Designing a minibinder against a HicB-like antitoxin

How does a small protein grip a surface that mixes acidic side chains, greasy patches and an exposed strand backbone? Charged and polar groups need new partners when they give up their water, while nonpolar patches need side chains of matching shape. This is the problem posed by the target, a HicB-like antitoxin of toxin-antitoxin system domain-containing protein from Bacillota.

Target sequence: MKIVYPIIISKTSDQTVPYFVSIPDIEGMTQGKDIDDAIQMARDYIGLNIIDKQDNNLDVPNSNYTLPSAENSDVVTLVDVDIDEYRRKNDFKTIKKTLTIPNYLNKLGKENNINFSELLTTALKKELHV

Starting minibinder, 90 residues long: GIVPREDLYARYSLIARKIKEVLKENEKIVKKEDLSLYPMIRRHEDGYSVMFALQVSPKKAKYASYLINDLRAKGLEVEYFPEKRLIVIQ

Co-folded model of the target and the binder:
């Protein structure tokens, strides 16, 4: 399920996270340290809010492609979130995975106190660019 | 508090659930129509924080203390701003 909402980004006096994000179609807000971060925080917030609605059998507002009116200094844009992808990316539940590796590497890894799970996780994150 | 990215959804869901429980327990005194709930996520150098701002209508402002007490009983940190009738929950 992909959803699209308009967002309004306003600059505030907060020196740490000066960019305030409003999302008119849903309740709540987020902030960012710059425009790039504000857009990413908006995607995160939309993902969390919609997943919470789905998990509690609440209505999810339809996508809205209409940009709202905003102040001249505001940034107004559309953001899209793939909710099913967001669920998968944020499923940090640890599982067991049975794998085979050459016995040579198994013996050396054990001898050097290698955490195989941690190494695999790190390698997967690098390969998948996450 | 501040949580790592991996714990963000769990923290959000925990606070949201406890708020829903408190609102349900007080629905005879303060109805949904009298309340506005605004979740907020903030990025920090070492993680994320989740807070919810619960605004009570002017007509029901005198009952804010009931909600505040019940939220604190659920283990939530609560700050009240009476001029805005805003209960900040984290």
């Amino acid at each position: 399920m992909k959803i699209v909402y308009p967002i309004i980004i306003s600059k505030t006096s907060d020196q740490t996270v000066p960019y305030f994000v409003s999302i008119p179609d849903i309740e709540g807000m987020t902030q960012g340290k710059d425009i790039d971060d504000a857009i990413q925080m908006a995607r995160d917030y939309i993902g969390l809010n919609i997943i919470d609605k789905q998990d509690n059998n609440l209505d999810v507002p339809n996508s809205n492609y209409t940009l709202p009116s905003a102040e001249n200094s505001d940034v107004v844009t559309l953001v899209d979130v793939d909710i099913d992808e967001y669920r998968r990316k944020n499923d940090f539940k640890t599982i067991k995975k049975t794998l085979t590796i050459p016995n040579y590497l198994n013996k050396l890894g054990k001898e050097n106190n290698i955490n195989f799970s941690e190494l695999l996780t790190t390698a997967l994150k690098k390969e998948l660019h996450v | 508090g501040i949580v790592p990215r991996e714990d963000l959804y769990a923290r959000y869901s925990l606070i949201a659930r406890k708020i829903k429980e408190v609102l349900k327990e007080n629905e005879k005194i303060v109805k949904k129509e009298d309340l506005s709930l605004y979740p907020m996520i903030r990025r920090h150098e070492d993680g994320y924080s989740v807070m919810f701002a619960l605004q009570v209508s002017p007509k029901k402002a005198k009952y804010a203390s009931y909600l505040i007490n019940d939220l604190r009983a659920k283990g939530l940190e609560v700050e009240y701003f009476p001029e805005k009738r805003l209960i900040v929950i984290q």

The starting binder lays its first helix against a helical part of the target that includes D44, L48, D52 and D55, and runs its first strand beside target residues E27 to Q31. Each round makes one edit to the parent, meaning the best design so far, and compares the two. However believable, the structures and binding outcomes described here are computed, not measured.

1. What happens when I41->S puts a small polar side chain in the binder's first strand? The variant underperforms the parent in silico. Isoleucine nestles against target M41, Y45 and L48 while its backbone hydrogen-bonds to target M29 and T30. The serine variant yields no reliable model of the complex, but it probably leaves this nonpolar patch poorly covered. Isoleucine stays.

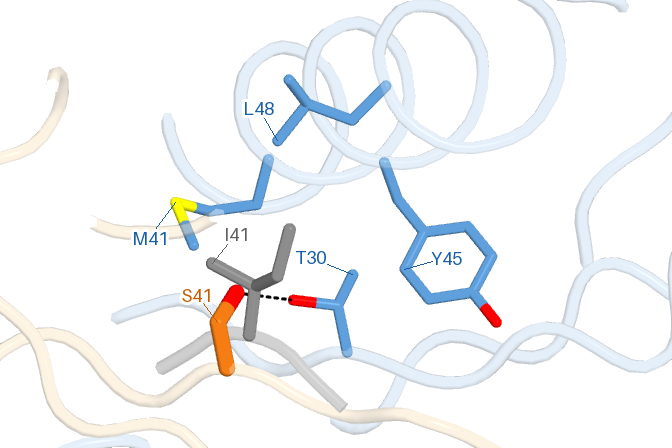
The I41->S edit, with the old side chain in gray, the new one in orange, and target T30, M41, Y45 and L48 in blue. These views use one predicted model apiece and draw its polar contacts as dashes; only those that persist from model to model count as bonds in the text.

2. How does the binder's first helix respond to S13->V? The edited design underperforms in silico and is set aside. Serine has no consistent target contact in this parent, and the variant cannot be placed with confidence, so the contacts do not explain the result. Valine's branched shape, generally awkward in a helix, is one possible cause.

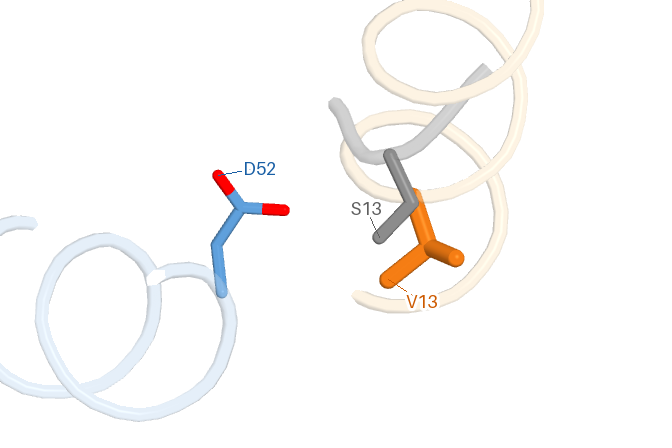
The binder's S13->V edit, shown with target D52.

3. Does the kind of positive charge matter when R42->K alters the binder's first strand? Apparently so: lysine underperforms arginine in silico. Arginine forms a salt bridge with target D14 and rests against target V17. The variant's binding geometry is uncertain, but since the charge is preserved, arginine's longer reach or broad guanidinium group may be what it misses. The parent is unchanged.

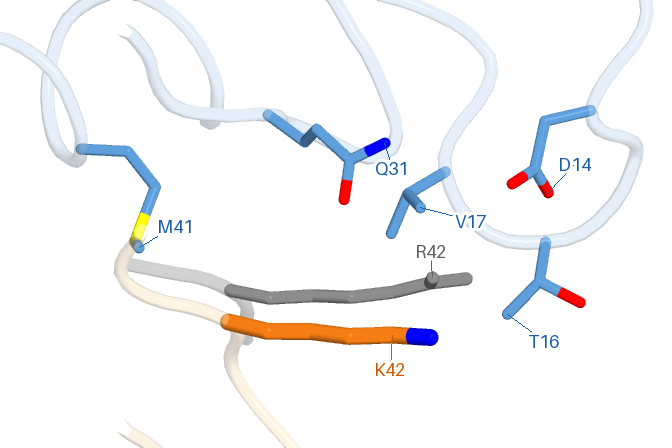
The binder's R42->K edit among target D14, T16, V17, Q31 and M41.

4. What does R5->Q do near the start of the binder's first helix? In silico, this version underperforms the parent, so it is dropped. Arginine makes a salt bridge to target D44 and hydrogen-bonds to target Y86 and N90. No trustworthy arrangement emerges for glutamine. It can donate hydrogen bonds but has no charge, which points to the salt bridge as the likely loss.

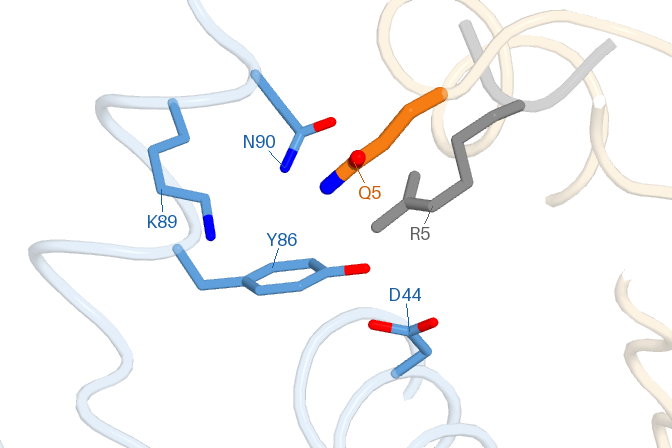
The binder's R5->Q edit with target D44, Y86, K89 and N90.

5. How does a charge reversal, R43->E, fare in the binder's first strand? It underperforms in silico. The parent's arginine pairs with target D37 and lies against target M41. Although the variant's placement is unresolved, glutamate in the same spot would set one carboxylate near another, plausibly turning attraction into repulsion. Arginine remains.

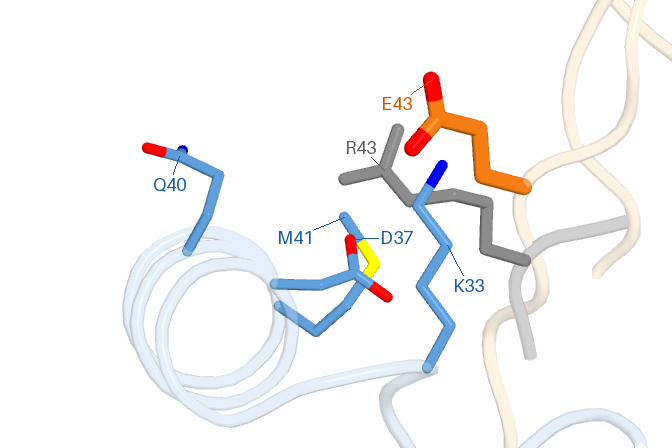
The binder's R43->E edit with target K33, D37, Q40 and M41.

6. What if the binder's helix takes R5->K? Variant and parent come out about level in silico, and the parent is retained. Lysine preserves the salt bridge with target D44 but lacks arginine's hydrogen bonds to target Y86 and N90. Read alongside the glutamine result, this suggests that positive charge matters more here than those hydrogen bonds do.

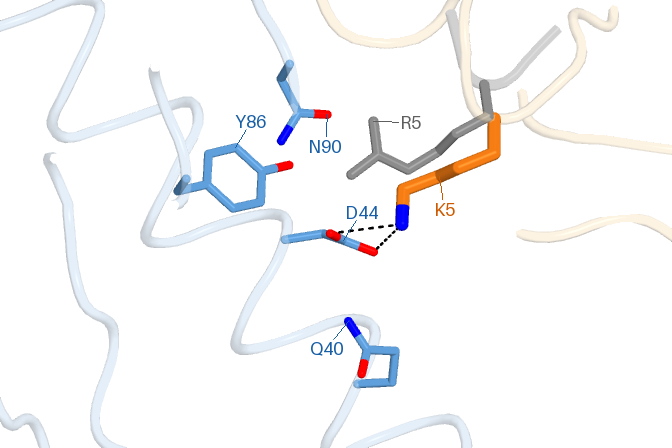
The binder's R5->K edit with target Q40, D44, Y86 and N90.

7. What comes of K20->Y, which places an aromatic ring farther along the binder's first helix? Tyrosine underperforms lysine in silico and is not kept. Lysine forms a salt bridge with target D52, whereas the tyrosine design has no dependable bound structure. A neutral, rigid ring is presumably a poor substitute for a flexible cation beside this aspartate.

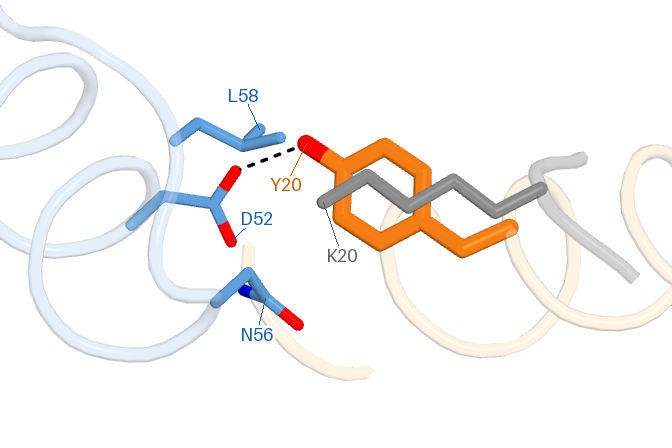
The binder's K20->Y edit with target D52, N56 and L58.

8. How does trading an acid for a hydrocarbon, E6->L, affect the binder's helix? The resulting design underperforms in silico. Glutamate leans on target F92, a ring that might seem to suit leucine, yet the variant gives no convincing complex. That contact does not account for the outcome, although an acid near a helix's amino end can help stabilize the helix itself. Glutamate stays.

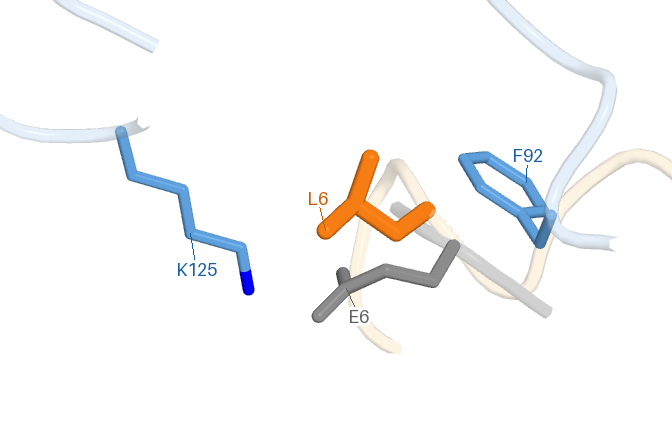
The binder's E6->L edit, shown with target F92 and K125.

9. Does a larger nonpolar residue, L37->F, make a difference in the binder's first strand? Hardly any: it roughly matches the parent in silico. Leucine only grazes target E27, and phenylalanine does the same. Next door, binder Y38 loses its packing against target G28 at no evident cost. This position seems peripheral, and leucine is retained.

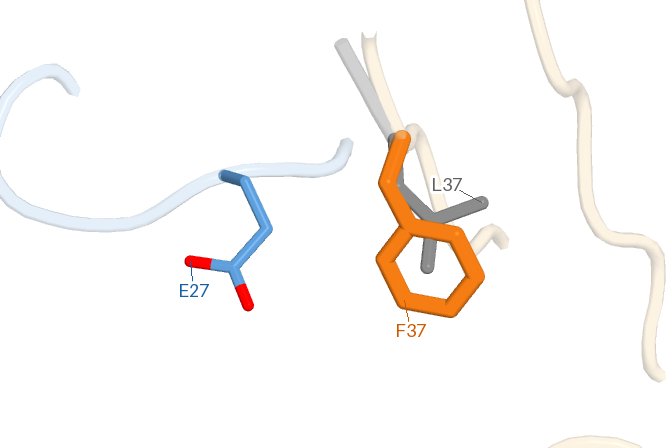
The binder's L37->F edit beside target E27.

10. What follows when Y12->F removes a hydroxyl from the binder's first helix? Performance in silico is about the same, so the parent stands. Either ring sits against target L48 and D52, and binder Y38 again eases away from target G28. In this parent, the ring appears to supply what the position contributes, with little help from the hydroxyl.

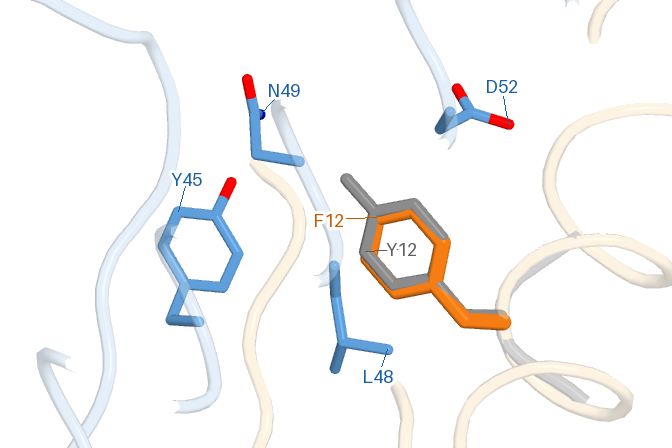
The binder's Y12->F edit with target Y45, L48, N49 and D52.

11. How does the binder do with Y9->N, one helical turn earlier? It underperforms the parent in silico, and tyrosine is kept. The ring covers target L48 and I51, and the residue hydrogen-bonds to target D55. The asparagine model is too uncertain to read, but such a short, polar side chain probably cannot cover that nonpolar surface or reach the aspartate.

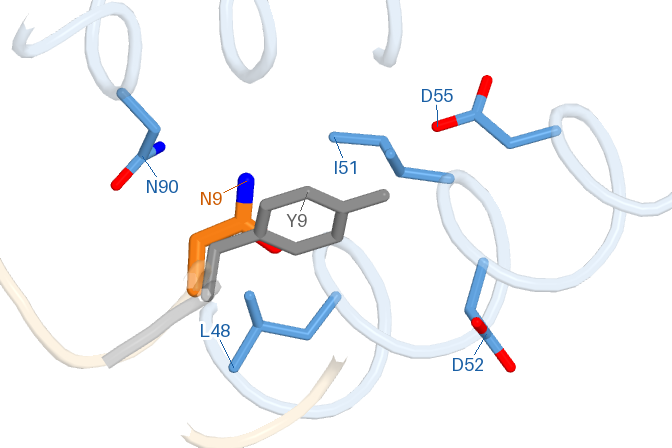
The binder's Y9->N edit with target L48, I51, D52, D55 and N90.

12. What is the effect of exchanging cations in the binder's helix with K20->R? Arginine outperforms lysine in silico by a wide margin, and this design becomes the parent. The salt bridge with target D52 persists, and the longer side chain now also lies against target N56. Elsewhere, binder Y38 loses its packing with target G28. Given the tyrosine result, the position seems to favor positive charge, with arginine's reach and flat end adding a closer fit.

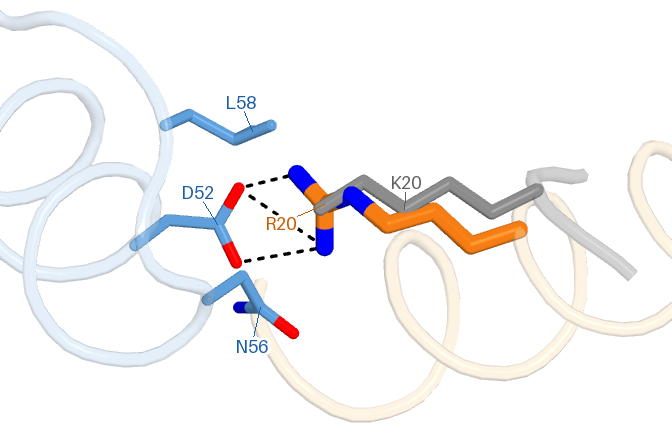
The binder's K20->R edit with target D52, N56 and L58.

13. What happens when Y38->A trims a ring in the binder's first strand to a methyl group? The trimmed design outperforms the parent in silico and replaces it. Tyrosine only brushes target E27, G28 and M29, and alanine just skims target G28. Binder R42 shifts its packing from target V17 to Q31, while binder I41 loses its packing with target M41. These contacts offer no clear explanation, though removing a bulky, little-used ring may let the strand settle more easily.

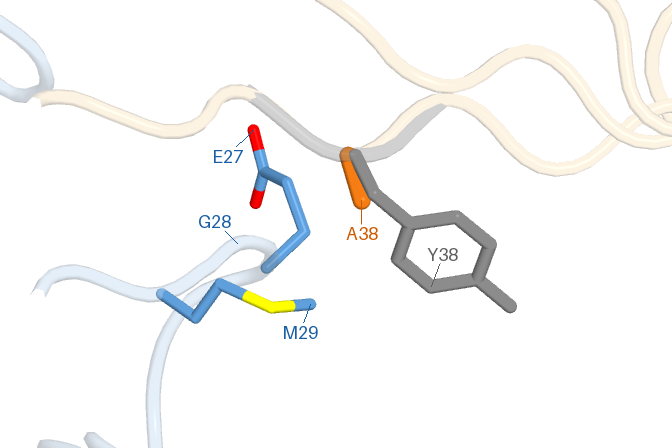
The binder's Y38->A edit with target E27, G28 and M29.

14. Does adding a negative charge to the binder's second strand, Q55->E, change anything? The two designs are essentially tied in silico. Neither glutamine nor glutamate makes a lasting contact with the target, so the charge probably lies too far from the acidic site to matter. The edit is not carried forward.

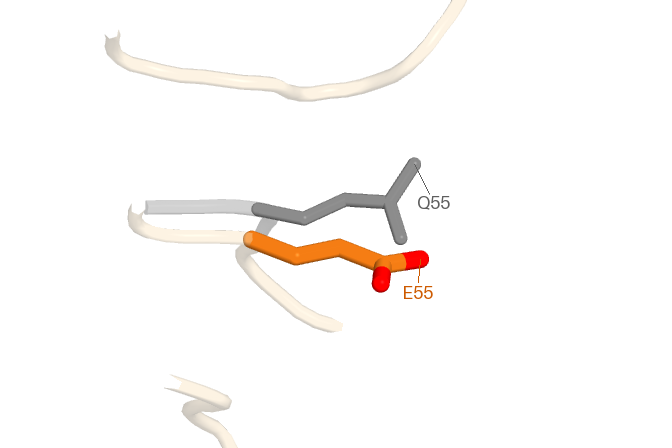
The binder's Q55->E edit, with no target residue near enough to be drawn.

15. How does P39->G, a swap of rigid for flexible, play out in the binder's first strand? In silico it far outperforms the parent, and it is adopted. Proline presses against target E27 and Y45 and shares a backbone hydrogen bond with target M29. Glycine gives up that packing, keeps the bond and extends the backbone pairing to target E27. Binder Y12 also gains packing and a hydrogen bond with target Y45, and binder Y9 now meets target D52. Glycine has the backbone NH that proline lacks, so a likely reading is that the strands pair more fully while the helix finds room to approach.

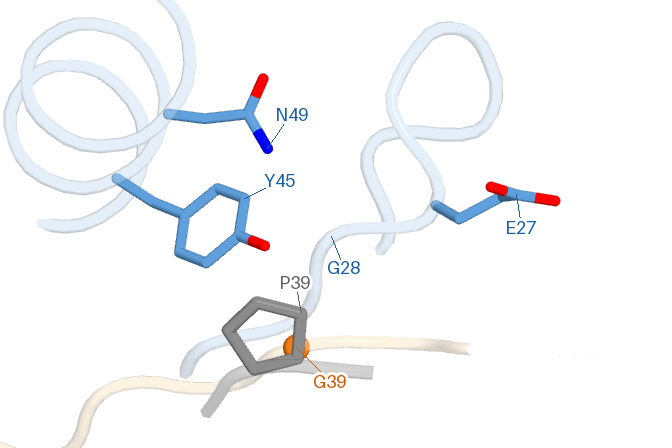
The binder's P39->G edit with target E27, G28, Y45 and N49.

16. What does the binder's helix make of Y9->F? Phenylalanine runs about even with tyrosine in silico, leaving the parent in place. The ring still covers target L48, I51 and D52, but the hydrogen bond to target D55 is gone. That bond therefore seems dispensable as long as the packing survives.

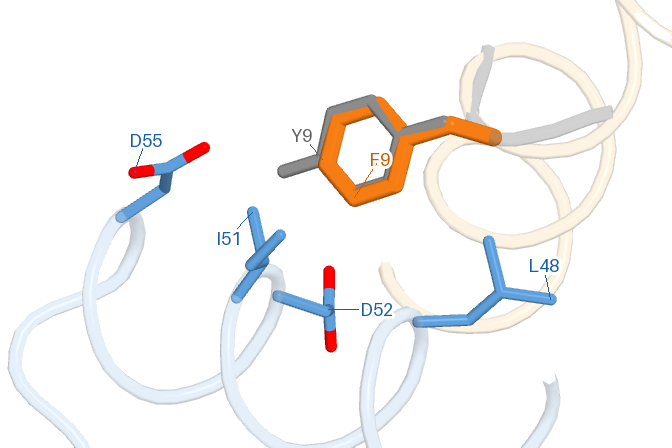
The binder's Y9->F edit with target L48, I51, D52 and D55.

17. And what if the same binder position becomes charged, through Y9->R? This variant performs much like the parent in silico and is not adopted. Arginine keeps the packing against target L48, loses it at target I51 and D52, and forms a salt bridge with target D55. It also comes near the like-charged target R87, and binder S13 loses a hydrogen bond that it makes to target D52 in this parent. Gains and losses may cancel. Tyrosine, phenylalanine and arginine all have the length to lie across target L48, which asparagine probably lacks.

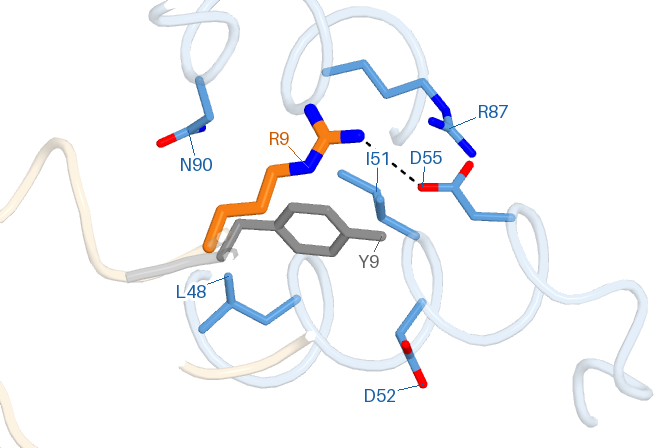
The binder's Y9->R edit with target L48, I51, D52, D55, R87 and N90.

18. How does L37->F fare now that the next residues in the binder's strand are alanine and glycine? It again makes little difference in silico. Phenylalanine now rests properly against target E27, which leucine scarcely reaches. A ring laid against a charged side chain at the rim of the site may simply be worth little. Leucine stays.

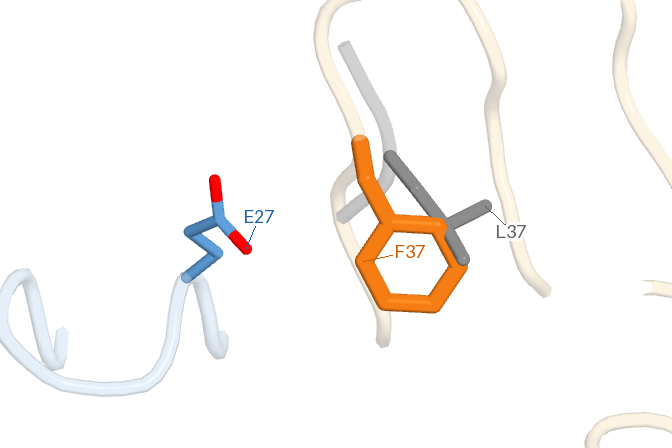
The binder's L37->F edit, shown with target E27.

19. Does R5->K behave differently in the helix of the current parent? No, it is once more on a par in silico, and arginine is kept. Here arginine pairs with target D44, hydrogen-bonds to target N90 and lies against target F92. Lysine retains only the salt bridge, which again suggests that charge is the main requirement.

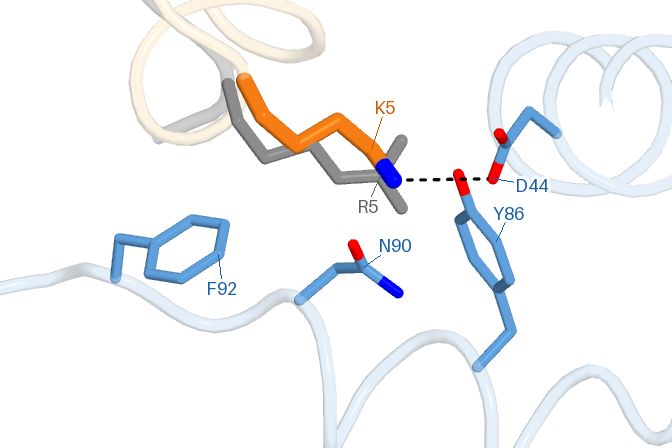
The binder's R5->K edit with target D44, Y86, N90 and F92.

The best design overall comes from round 15 and carries K20->R, Y38->A and P39->G. It greatly outperforms the starting design in silico, and its interface is predicted with confidence.

Final sequence: GIVPREDLYARYSLIARKIREVLKENEKIVKKEDLSLAGMIRRHEDGYSVMFALQVSPKKAKYASYLINDLRAKGLEVEYFPEKRLIVIQ

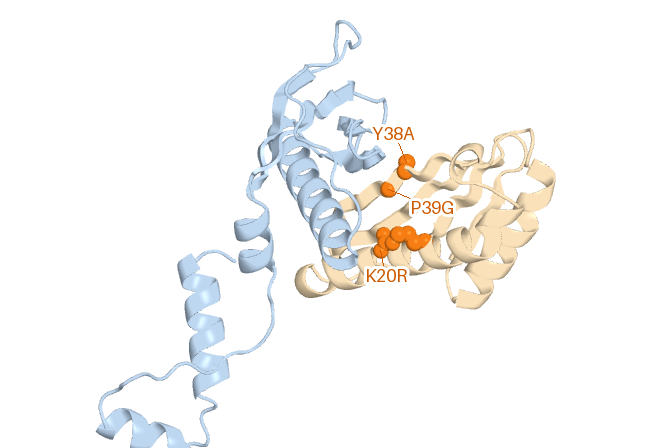
The whole final complex, with the target in pale blue, the binder in pale orange and the side chains that differ from the start as orange spheres.

What, then, does this target want from a binder? The predictions favor positive charges facing its aspartates: arginine or lysine at binder position 5 for target D44, arginine at binder position 20 for target D52, and arginine at binder position 43 for target D37. Whether lysine serves as well as arginine depends on the position.

Along the binder's first strand, the predictions favor small residues and a backbone free to pair with target E27 and M29, with alanine at binder position 38 and glycine at 39. Binder position 41 calls for a nonpolar anchor such as isoleucine against target M41, Y45 and L48. On the binder's helix, positions 9 and 12 suit large side chains that cover target L48. Tyrosine, phenylalanine and arginine all serve at 9. Either ring serves at 12, although phenylalanine is tested only before the tyrosine gains its hydrogen bonds to target Y45 and N49.

The binder choices that the predictions disfavor are neutral or acidic replacements at positions 5, 20 and 43, short polar residues at 9 and 41, a bulky ring at 38 and proline at 39. They also prefer binder E6, S13 and R42 to the leucine, valine and lysine tried in their places, for less certain reasons.